The target is a SWIB/MDM2 domain-containing protein from Alphaproteobacteria: MPDKAKSKPSEGKASGEVEGTKIAKPAKGNKPNALQQPLQPSAELGAVVGEEKLARGEAVSKVWAYIKANKLQNPKDGREILADDKLRKVFGKDKVTMFEMNKHLAQHLK

The starting binder is a nanobody of 113 residues: DVQLVESGGGLVQPGGSLRLSCAASESDLSRDIVAWYRQGPGEQRELVAVITSKGKADYADSVKGRFTISRDNAKNMVYLLMSNLRPEDTAVYYCNRLFRIPWGQGTQVTVSS

Here is the predicted structure of the unmutated complex.
């Protein structure tokens, strides 16, 4: 086992917290994830997830929550997302797979 | 919610097979889309396979034809059968409800002669 990083049992949990907390505090080590660093959403993505910086995984999770709340999965095939007007501006097209969605969201976070 | 627990990883030769398992002990997965992800050394975590609550699956291009995701709702389990493994499949594999955080510890798969 080359390293180790994930062998830390008690750290609780992970944390996506705001700042301050421990689980929260991604201090150093830069754990394995750029996904924890706050990123600025584009104007188009911000219409869905808000304009404040947020971690990439958090943005993806918020878009997914938006998709479920607005019933944007194809009812005949839940693997396909049918963009509404806001999401079309993010995806650049009317239909995407979950793999394509993930790629488009990354392009809208800096 | 509660992290899912991955298991089944190990060391395998190229061309070999492994089946990973994804378990939830305190929450029902049957109505959720469940996904497997992987993170190779020095890489970002990538989405590998998804399975809807109705059993429809989709895969990243890099694993199509070699990996199969399945679910057994009666046992509250999701599986990833990996066949014809290649060295580039070496990674820590994670399962989760699609696009949710936080992540479990994952299970290491190493493909090496």
């Amino acid at each position: 086992m080359p390293d180790k990083a994930k062998s830390k049992p008690s750290e609780g949990k992970a944390s996506g917290e705001v700042e301050g907390t421990k689980i929260a505090k991604p201090a150093k080590g830069n754990k394995p994830n750029a996904l924890q660093q706050p990123l600025q959403p584009s104007a188009e993505l911000g219409a869905v997830v808000g304009e404040e910086k947020l971690a990439r995984g958090e943005a993806v999770s918020k878009v997914w929550a938006y998709i479920k709340a607005n019933k944007l999965q194809n009812p005949k095939d839940g693997r396909e997302i049918l963009a509404d007007d806001k999401l079309r501006k993010v995806f650049g097209k009317d239909k995407v797979t979950m793999f394509e969605m993930n790629k488009h969201l990354a392009q809208h976070l800096k | 919610d509660v992290q899912l627990v991955e298991s089944g990883g190990g060391l395998v030769q190229p061309g070999g097979s492994l089946r990973l398992s994804c378990a939830a002990s305190e929450s029902d997965l049957s109505r959720d889309i469940v996904a497997w992800y992987r993170q190779g050394p020095g890489e970002q975590r990538e989405l590998v396979a998804v399975i809807t609550s109705k059993g429809k699956a989709d895969y990243a291009d890099s694993v199509k034809g070699r990996f199969t995701i399945s679910r057994d709702n009666a046992k509250n389990m999701v599986y990833l059968l990996m066949s014809n493994l290649r060295p580039e499949d070496t990674a820590v594999y994670y399962c989760n409800r699609l696009f949710r955080i936080p992540w479990g510890q994952g299970t290491q798969v190493t493909v090496s002669s």

Residues are numbered sequentially along each chain, not by an antibody scheme. All structures and effects described here come from computational prediction, not from measurement.

The site has a helical, largely hydrophobic face built around target W64, M98 and F99, and a loop bearing target G78 and R79. The binder's I33 in CDR1 and its L98 and F99 in CDR3 gather around target W64, while its L47, V50, D58 and A60 lie against target F99. Note that each chain has an F99. Binder T52, K56 and A57, in CDR2, meet the loop. Each variant is made from the parent sequence, meaning the best design so far.

The first variant combines I33S in CDR1 with L98P in CDR3, and it ranks lower than the parent sequence. Proline keeps the leucine's contacts with target W64 and M98, but serine gives up the isoleucine's packing against W64 and only grazes target Q73 and M98. The binder shifts and gains contacts through CDR2, including a hydrogen bond from its K54 to the backbone of target P75. Lost packing or a stiffer CDR3 could outweigh those gains.

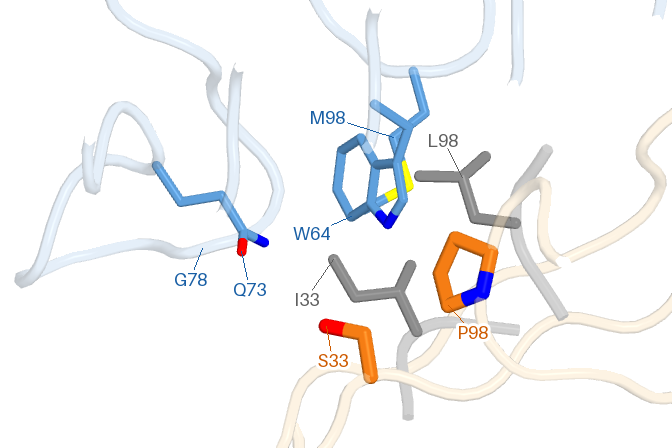
L98P and I33S near target W64, Q73 and M98, with old side chains in gray, new ones in orange and target residues in blue. Each close-up shows one of several predicted models, with close polar atoms joined by dashes; some don't hold up in repeat predictions, and the text doesn't count them.

With K56L in CDR2 and F99G and R100E in CDR3, the predicted effect is strongly negative. Binder F99 lies against target V60, W64, M98, M101 and N102, whereas glycine retains only the backbone hydrogen bond to target S61. The new L56 rests on target D77 and R79, and E100, like the arginine before it, just brushes S61. Losing the ring is a plausible cost, although the replacements are not separated here.

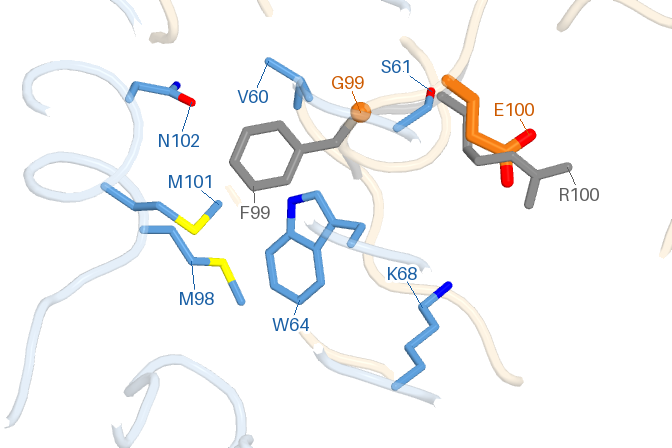
F99G and R100E with target V60, S61, W64, K68 and M98.

The pair K56L and F99G comes out behind in the prediction. The pose shifts, leaving binder L56 against target R79 and G99 only faintly in touch with target S61, W64 and A65. Binder I33 and V50 reach target M98, apparently without making up for the ring. The loss is milder than in the previous variant, which suggests that R100E adds a cost in that setting.

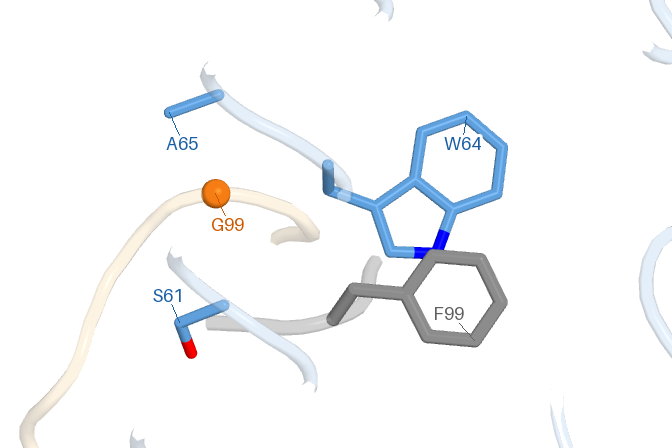
F99G near target S61, W64 and A65, with the old binder laid onto the new pose.

Combining G55S in CDR2 with K56L and F99G gives a variant that is inferior by the score. Binder position 55 has no consistent partner as either glycine or serine. L56 lies on target D77 and R79, and in a shifted pose G99 again hardly engages the helix around target W64. The serine seems to offer nothing that offsets the missing ring.

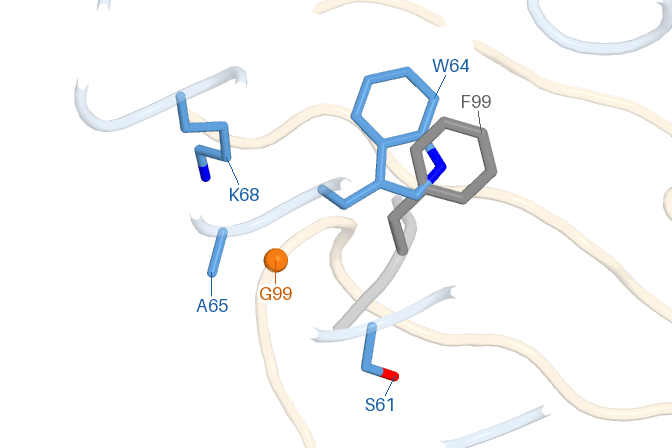
F99G beside target S61, W64, A65 and K68, with the old binder superimposed on the new pose.

The single replacement D58N, in CDR2, is expected to reduce affinity sharply. The aspartate sits against target F99, and with asparagine the binder can no longer be placed with confidence. These side chains are similar in size, so the lost negative charge may matter, perhaps because target R79 is nearby. The parent sequence shows no salt bridge there, however, and its contacts do not explain so large an effect.

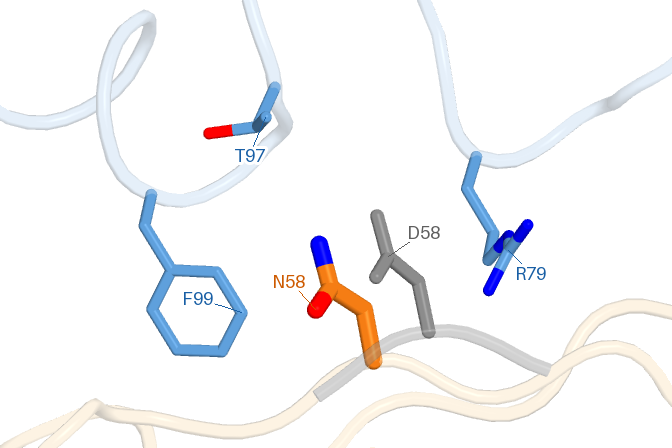
D58N with target R79, T97 and F99.

A variant carrying T52L and A57L in CDR2, along with L98H in CDR3, ranks lower. Binder L52 extends beyond target G78 to R79 and M98, but L57 loses the backbone hydrogen bond to R79, and H98 trades packing on target W64 and M98 for a glancing touch of W64. New interactions appear, including a salt bridge from binder K56 to target D77 and a hydrogen bond from binder Y37 to target N102. They are presumably worth less than what is lost.

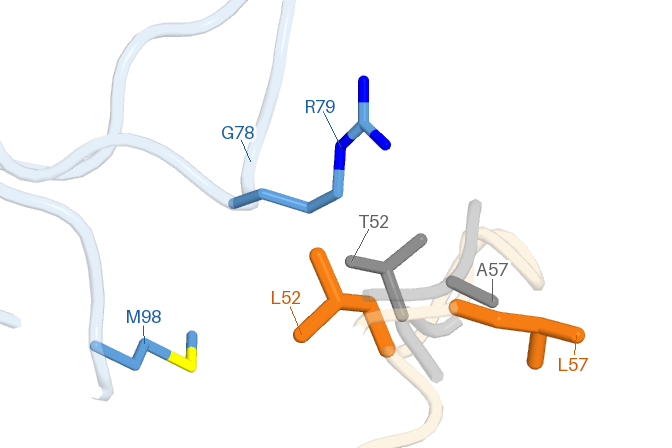
T52L and A57L beside target G78, R79 and M98.

For L98N with F99Y, both in CDR3, the predicted effect is negative. The polar asparagine scarcely reaches target W64 and leaves target M98. The tyrosine still covers target V60, W64 and M98, but lacks the phenylalanine's contacts with target M101 and N102 and its backbone hydrogen bond to S61. Together the replacements appear to thin the packing on the helical face.

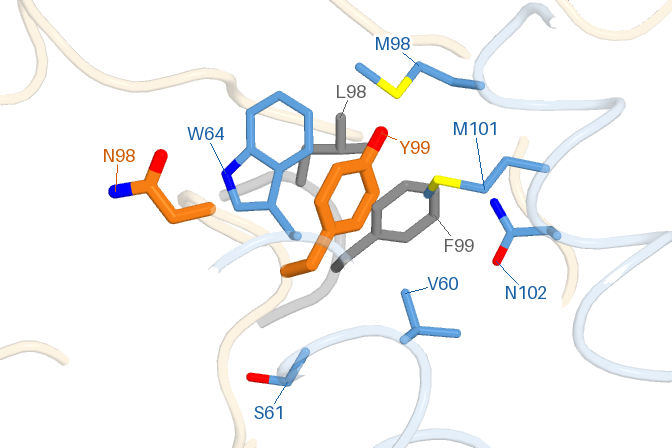
F99Y and L98N among target V60, W64, M98, M101 and N102.

Making I33V, D58N and F99Q together, one in each CDR, puts the design far behind in the prediction. The original residues touch target W64, target F99 and the patch around target M98, respectively. No reliable pose emerges, so the new contacts are unknown. D58N alone does similar damage, which leaves little to be learned about the other two.

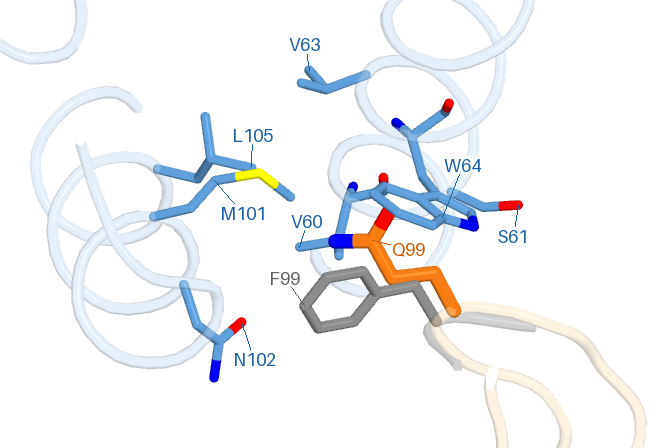
F99Q near target V60, W64, M101 and N102, with the variant laid onto the earlier pose.

On its own, F99Y is inferior by the score. The tyrosine forms a hydrogen bond to target N102 and stays against target V60 and W64, but the binder moves, and this residue loses target M98, M101 and the backbone bond to S61. Accommodating the extra hydroxyl seems to cost more than the new hydrogen bond returns.

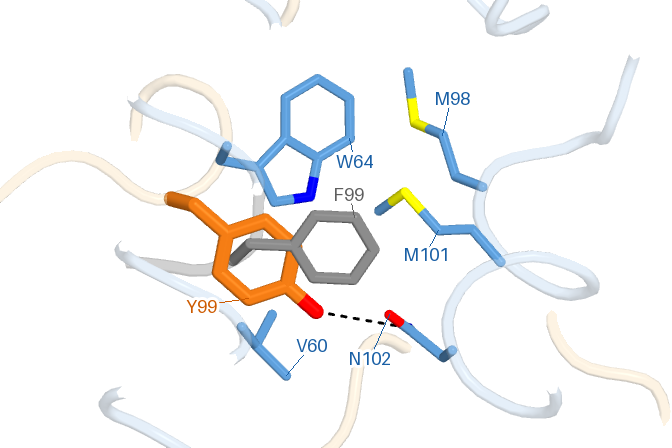
F99Y with target V60, W64, M98, M101 and N102.

The variant with K56Y and F99I ranks far lower. It puts a bulky ring at the position facing target R79 and a branched aliphatic side chain at the one facing target W64. The prediction cannot settle on a binding arrangement, so contacts cannot show which replacement is responsible. The starting design is still the parent sequence.

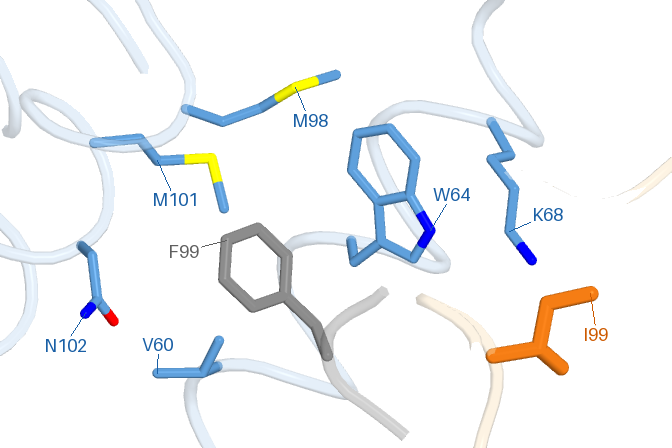
F99I near target V60, W64 and M98, with the variant superimposed on the earlier pose.

K56L alone is expected to enhance affinity, and it is carried into the parent sequence. The lysine holds a positive charge close to the positive target R79. In a shifted pose, leucine lies against both R79 and target D77, probably relieving repulsion while keeping a nonpolar surface against the arginine. This also points to F99G as the liability in the earlier pairing of K56L with F99G.

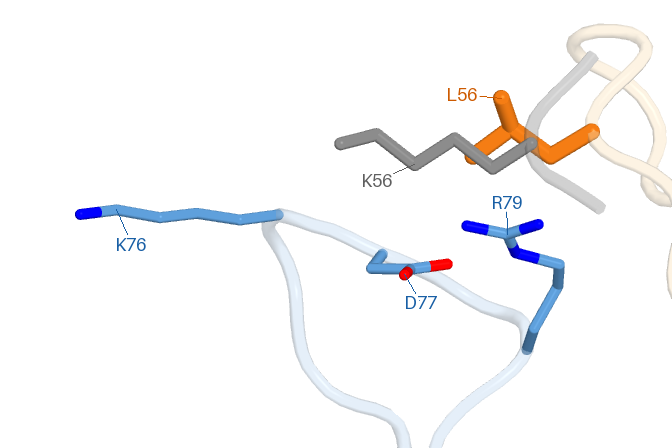
K56L beside target K76, D77 and R79.

I101T, in CDR3, comes out about level with the new parent sequence and is not kept. The isoleucine has no lasting contact with the target, and although the pose shifts, threonine merely skims target E19. There seems to be little to gain or lose in this exchange.

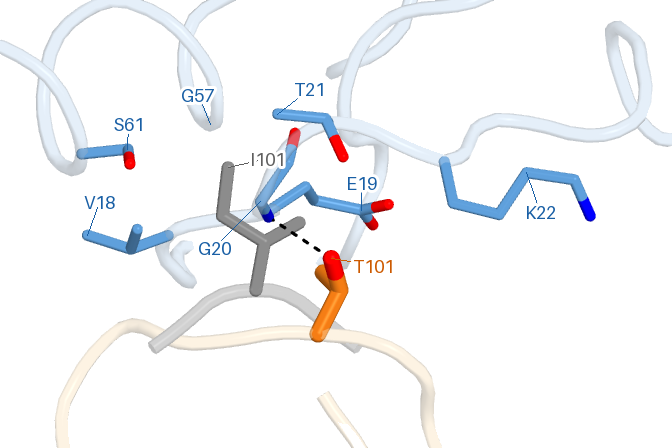
I101T with target E19, G57, S61 and neighboring residues.

The predicted effect of L56I in CDR2 with I101L and P102R in CDR3 is negative. Binder positions 101 and 102, previously unengaged, now meet the target: L101 lies against target G57, E58 and S61, and R102 lightly touches target S10. But I56 keeps only target R79, losing D77, and as the binder shifts, its T52 leaves target G78 and R79 and its L47 leaves target M98. The added CDR3 contacts may come at the expense of the hold on the loop.

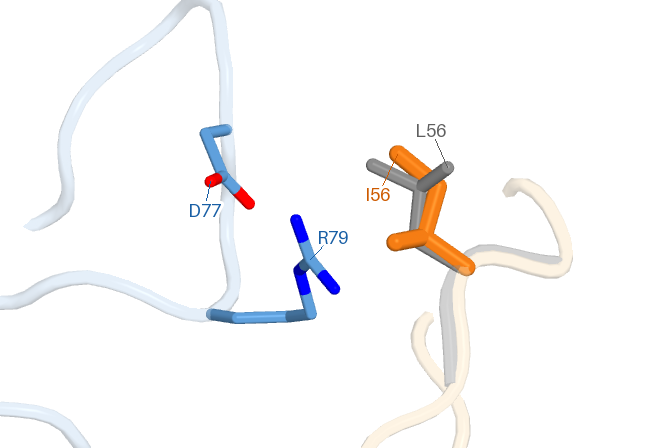
L56I near target D77 and R79, with the old binder laid onto the new pose.

D58T with I101V is far inferior by the score. Binder T58 still lies on target F99 and also reaches target R79, while position 101 remains without a steady partner. The pose shifts and binder L47 loses target M98, a modest change for so large a decline. Given the results of D58N and I101T, removal of the aspartate is the likelier cause.

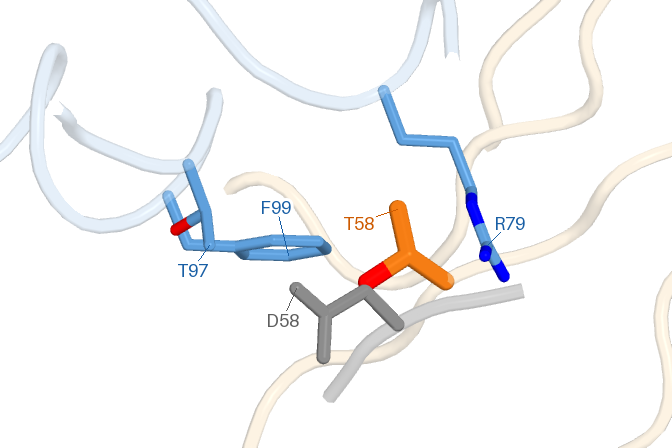
D58T with target R79, T97 and F99.

The replacement D58Y ranks far lower. An aromatic ring might look like a natural partner for target F99, yet the variant has no dependable pose. Asparagine, threonine and tyrosine at binder position 58 all accompany large losses, suggesting a preference for a short, negatively charged side chain.

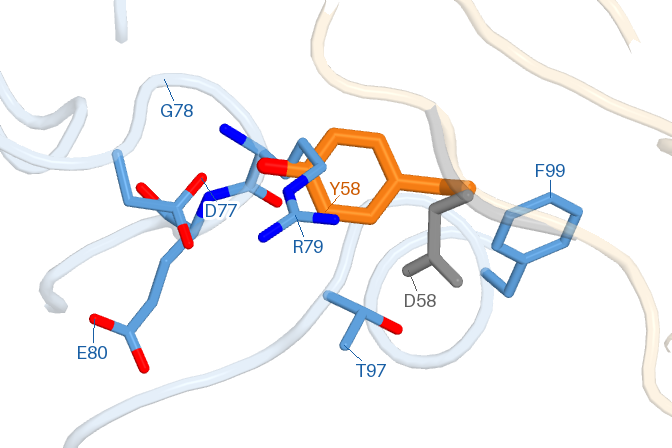
D58Y near target R79, T97 and F99, with the variant laid onto the earlier pose.

With T52W, L56W and Y59W, all in CDR2, the design falls far behind in the prediction. In the parent sequence, T52 and L56 fit against the target loop from D77 to R79, and Y59 only brushes target F99. Three tryptophans may be too much bulk for this region, but the variant's placement is too uncertain to confirm crowding.

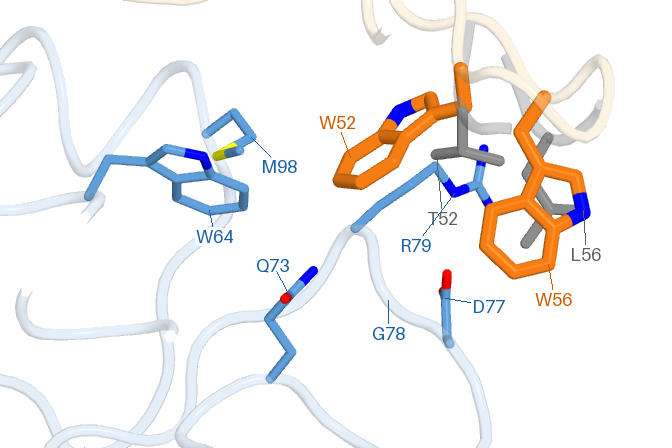
T52W and L56W beside target D77, G78, R79 and M98.

A57T in CDR2 with R100E in CDR3 is superior by the score, and both replacements join the parent sequence. Binder T57 preserves the backbone hydrogen bond to target R79. Where R100 only grazed target S61, E100 forms a salt bridge with target K68. The shifted binder also gains a backbone hydrogen bond from its L98 to target W64, while its T52 leaves target G78. The charge pairing is an appealing explanation, though neither replacement is isolated. The earlier variant containing R100E lacked this bridge, so the glutamate may help only when it can reach the lysine.

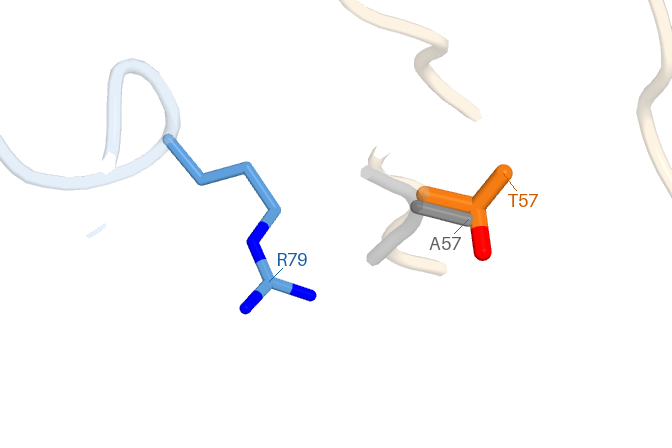
A57T with target R79.

I33D in CDR1, combined with L98V and F99G in CDR3, comes out ahead in the prediction, and all three are carried forward. Binder D33 exchanges packing on target W64 for a hydrogen bond to target Q73. V98 still covers target W64 and M98, and its backbone hydrogen bond now goes to target K68. G99 gives up the ring's broad contacts, but in the shifted pose binder V50 meets target M98, T52 regains target G78, and I101 settles against target S61. Glycine, costly in earlier backgrounds, may here let CDR3 rearrange while its neighbors hold the target. The gain belongs to the combination.

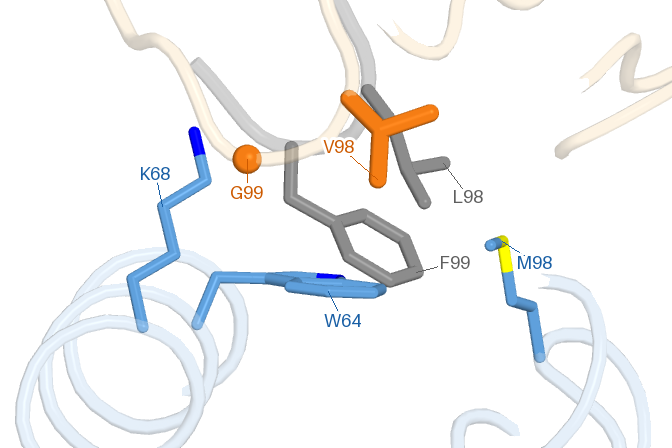
F99G and L98V near target W64, K68 and M98, with the old binder laid onto the new pose.

T52W and Y59I in CDR2, with V98Q in CDR3, are expected to reduce affinity, so the parent sequence stays as it is. The binder adopts a different pose. Its W52 adds target M98 to the contacts with G78 and R79, and position 59 remains marginal beside target F99. Q98 lies against target W64 and K68 but loses M98 and the backbone hydrogen bond. A longer, polar side chain may suit this spot less well, though the tryptophan could also be what moves the binder.

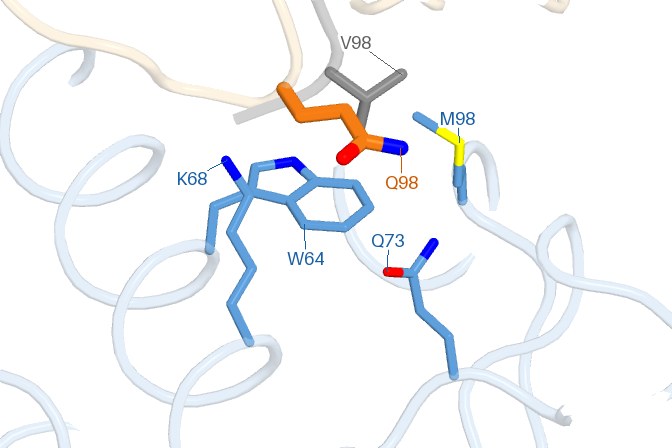
V98Q with target W64, K68, Q73 and M98.

The best design overall carries I33D, K56L, A57T, L98V, F99G and R100E. It ranks far higher than the starting design, and its interface is predicted with confidence.

Its sequence is: DVQLVESGGGLVQPGGSLRLSCAASESDLSRDDVAWYRQGPGEQRELVAVITSKGLTDYADSVKGRFTISRDNAKNMVYLLMSNLRPEDTAVYYCNRVGEIPWGQGTQVTVSS

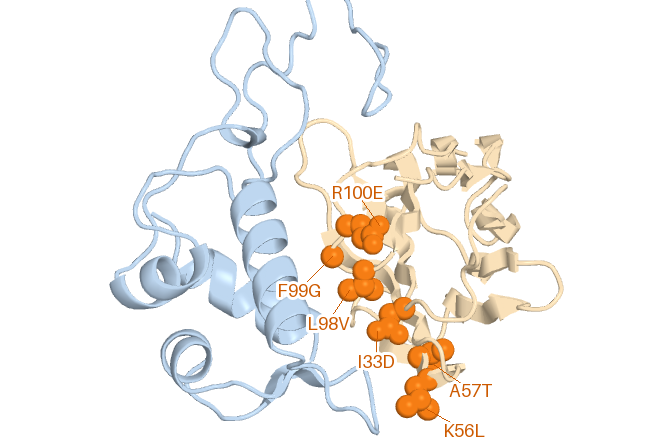
The whole final complex, with the target in pale blue, the binder in pale orange and side chains that differ from the start as orange spheres.

The predictions favor a binder that covers the target's hydrophobic face and makes polar contacts around it. Target W64 and M98 suit an aliphatic residue, valine or leucine, at binder position 98. Binder L47 and V50 add cover on M98, and L47, D58 and A60 surround target F99. Along the target loop, the favored arrangement is leucine at binder position 56 against D77 and R79, threonine at 52 against G78 and R79, and a small residue at 57 that preserves the backbone hydrogen bond to R79. In the best design, binder E100 pairs with target K68, and hydrogen bonds join binder D33 to target Q73, binder K54 to the backbone of target P75, and binder Q44 to target R56.

The predictions argue most strongly against replacing binder D58. They also disfavor lysine at position 56 beside target R79 and, on the evidence of combined replacements only, polar side chains at 98 and added bulk at 52. Binder position 99 depends on its surroundings: phenylalanine is preferred in the starting background, and glycine appears in an improved design only alongside D33, T57, V98 and E100, so those residues are best kept together.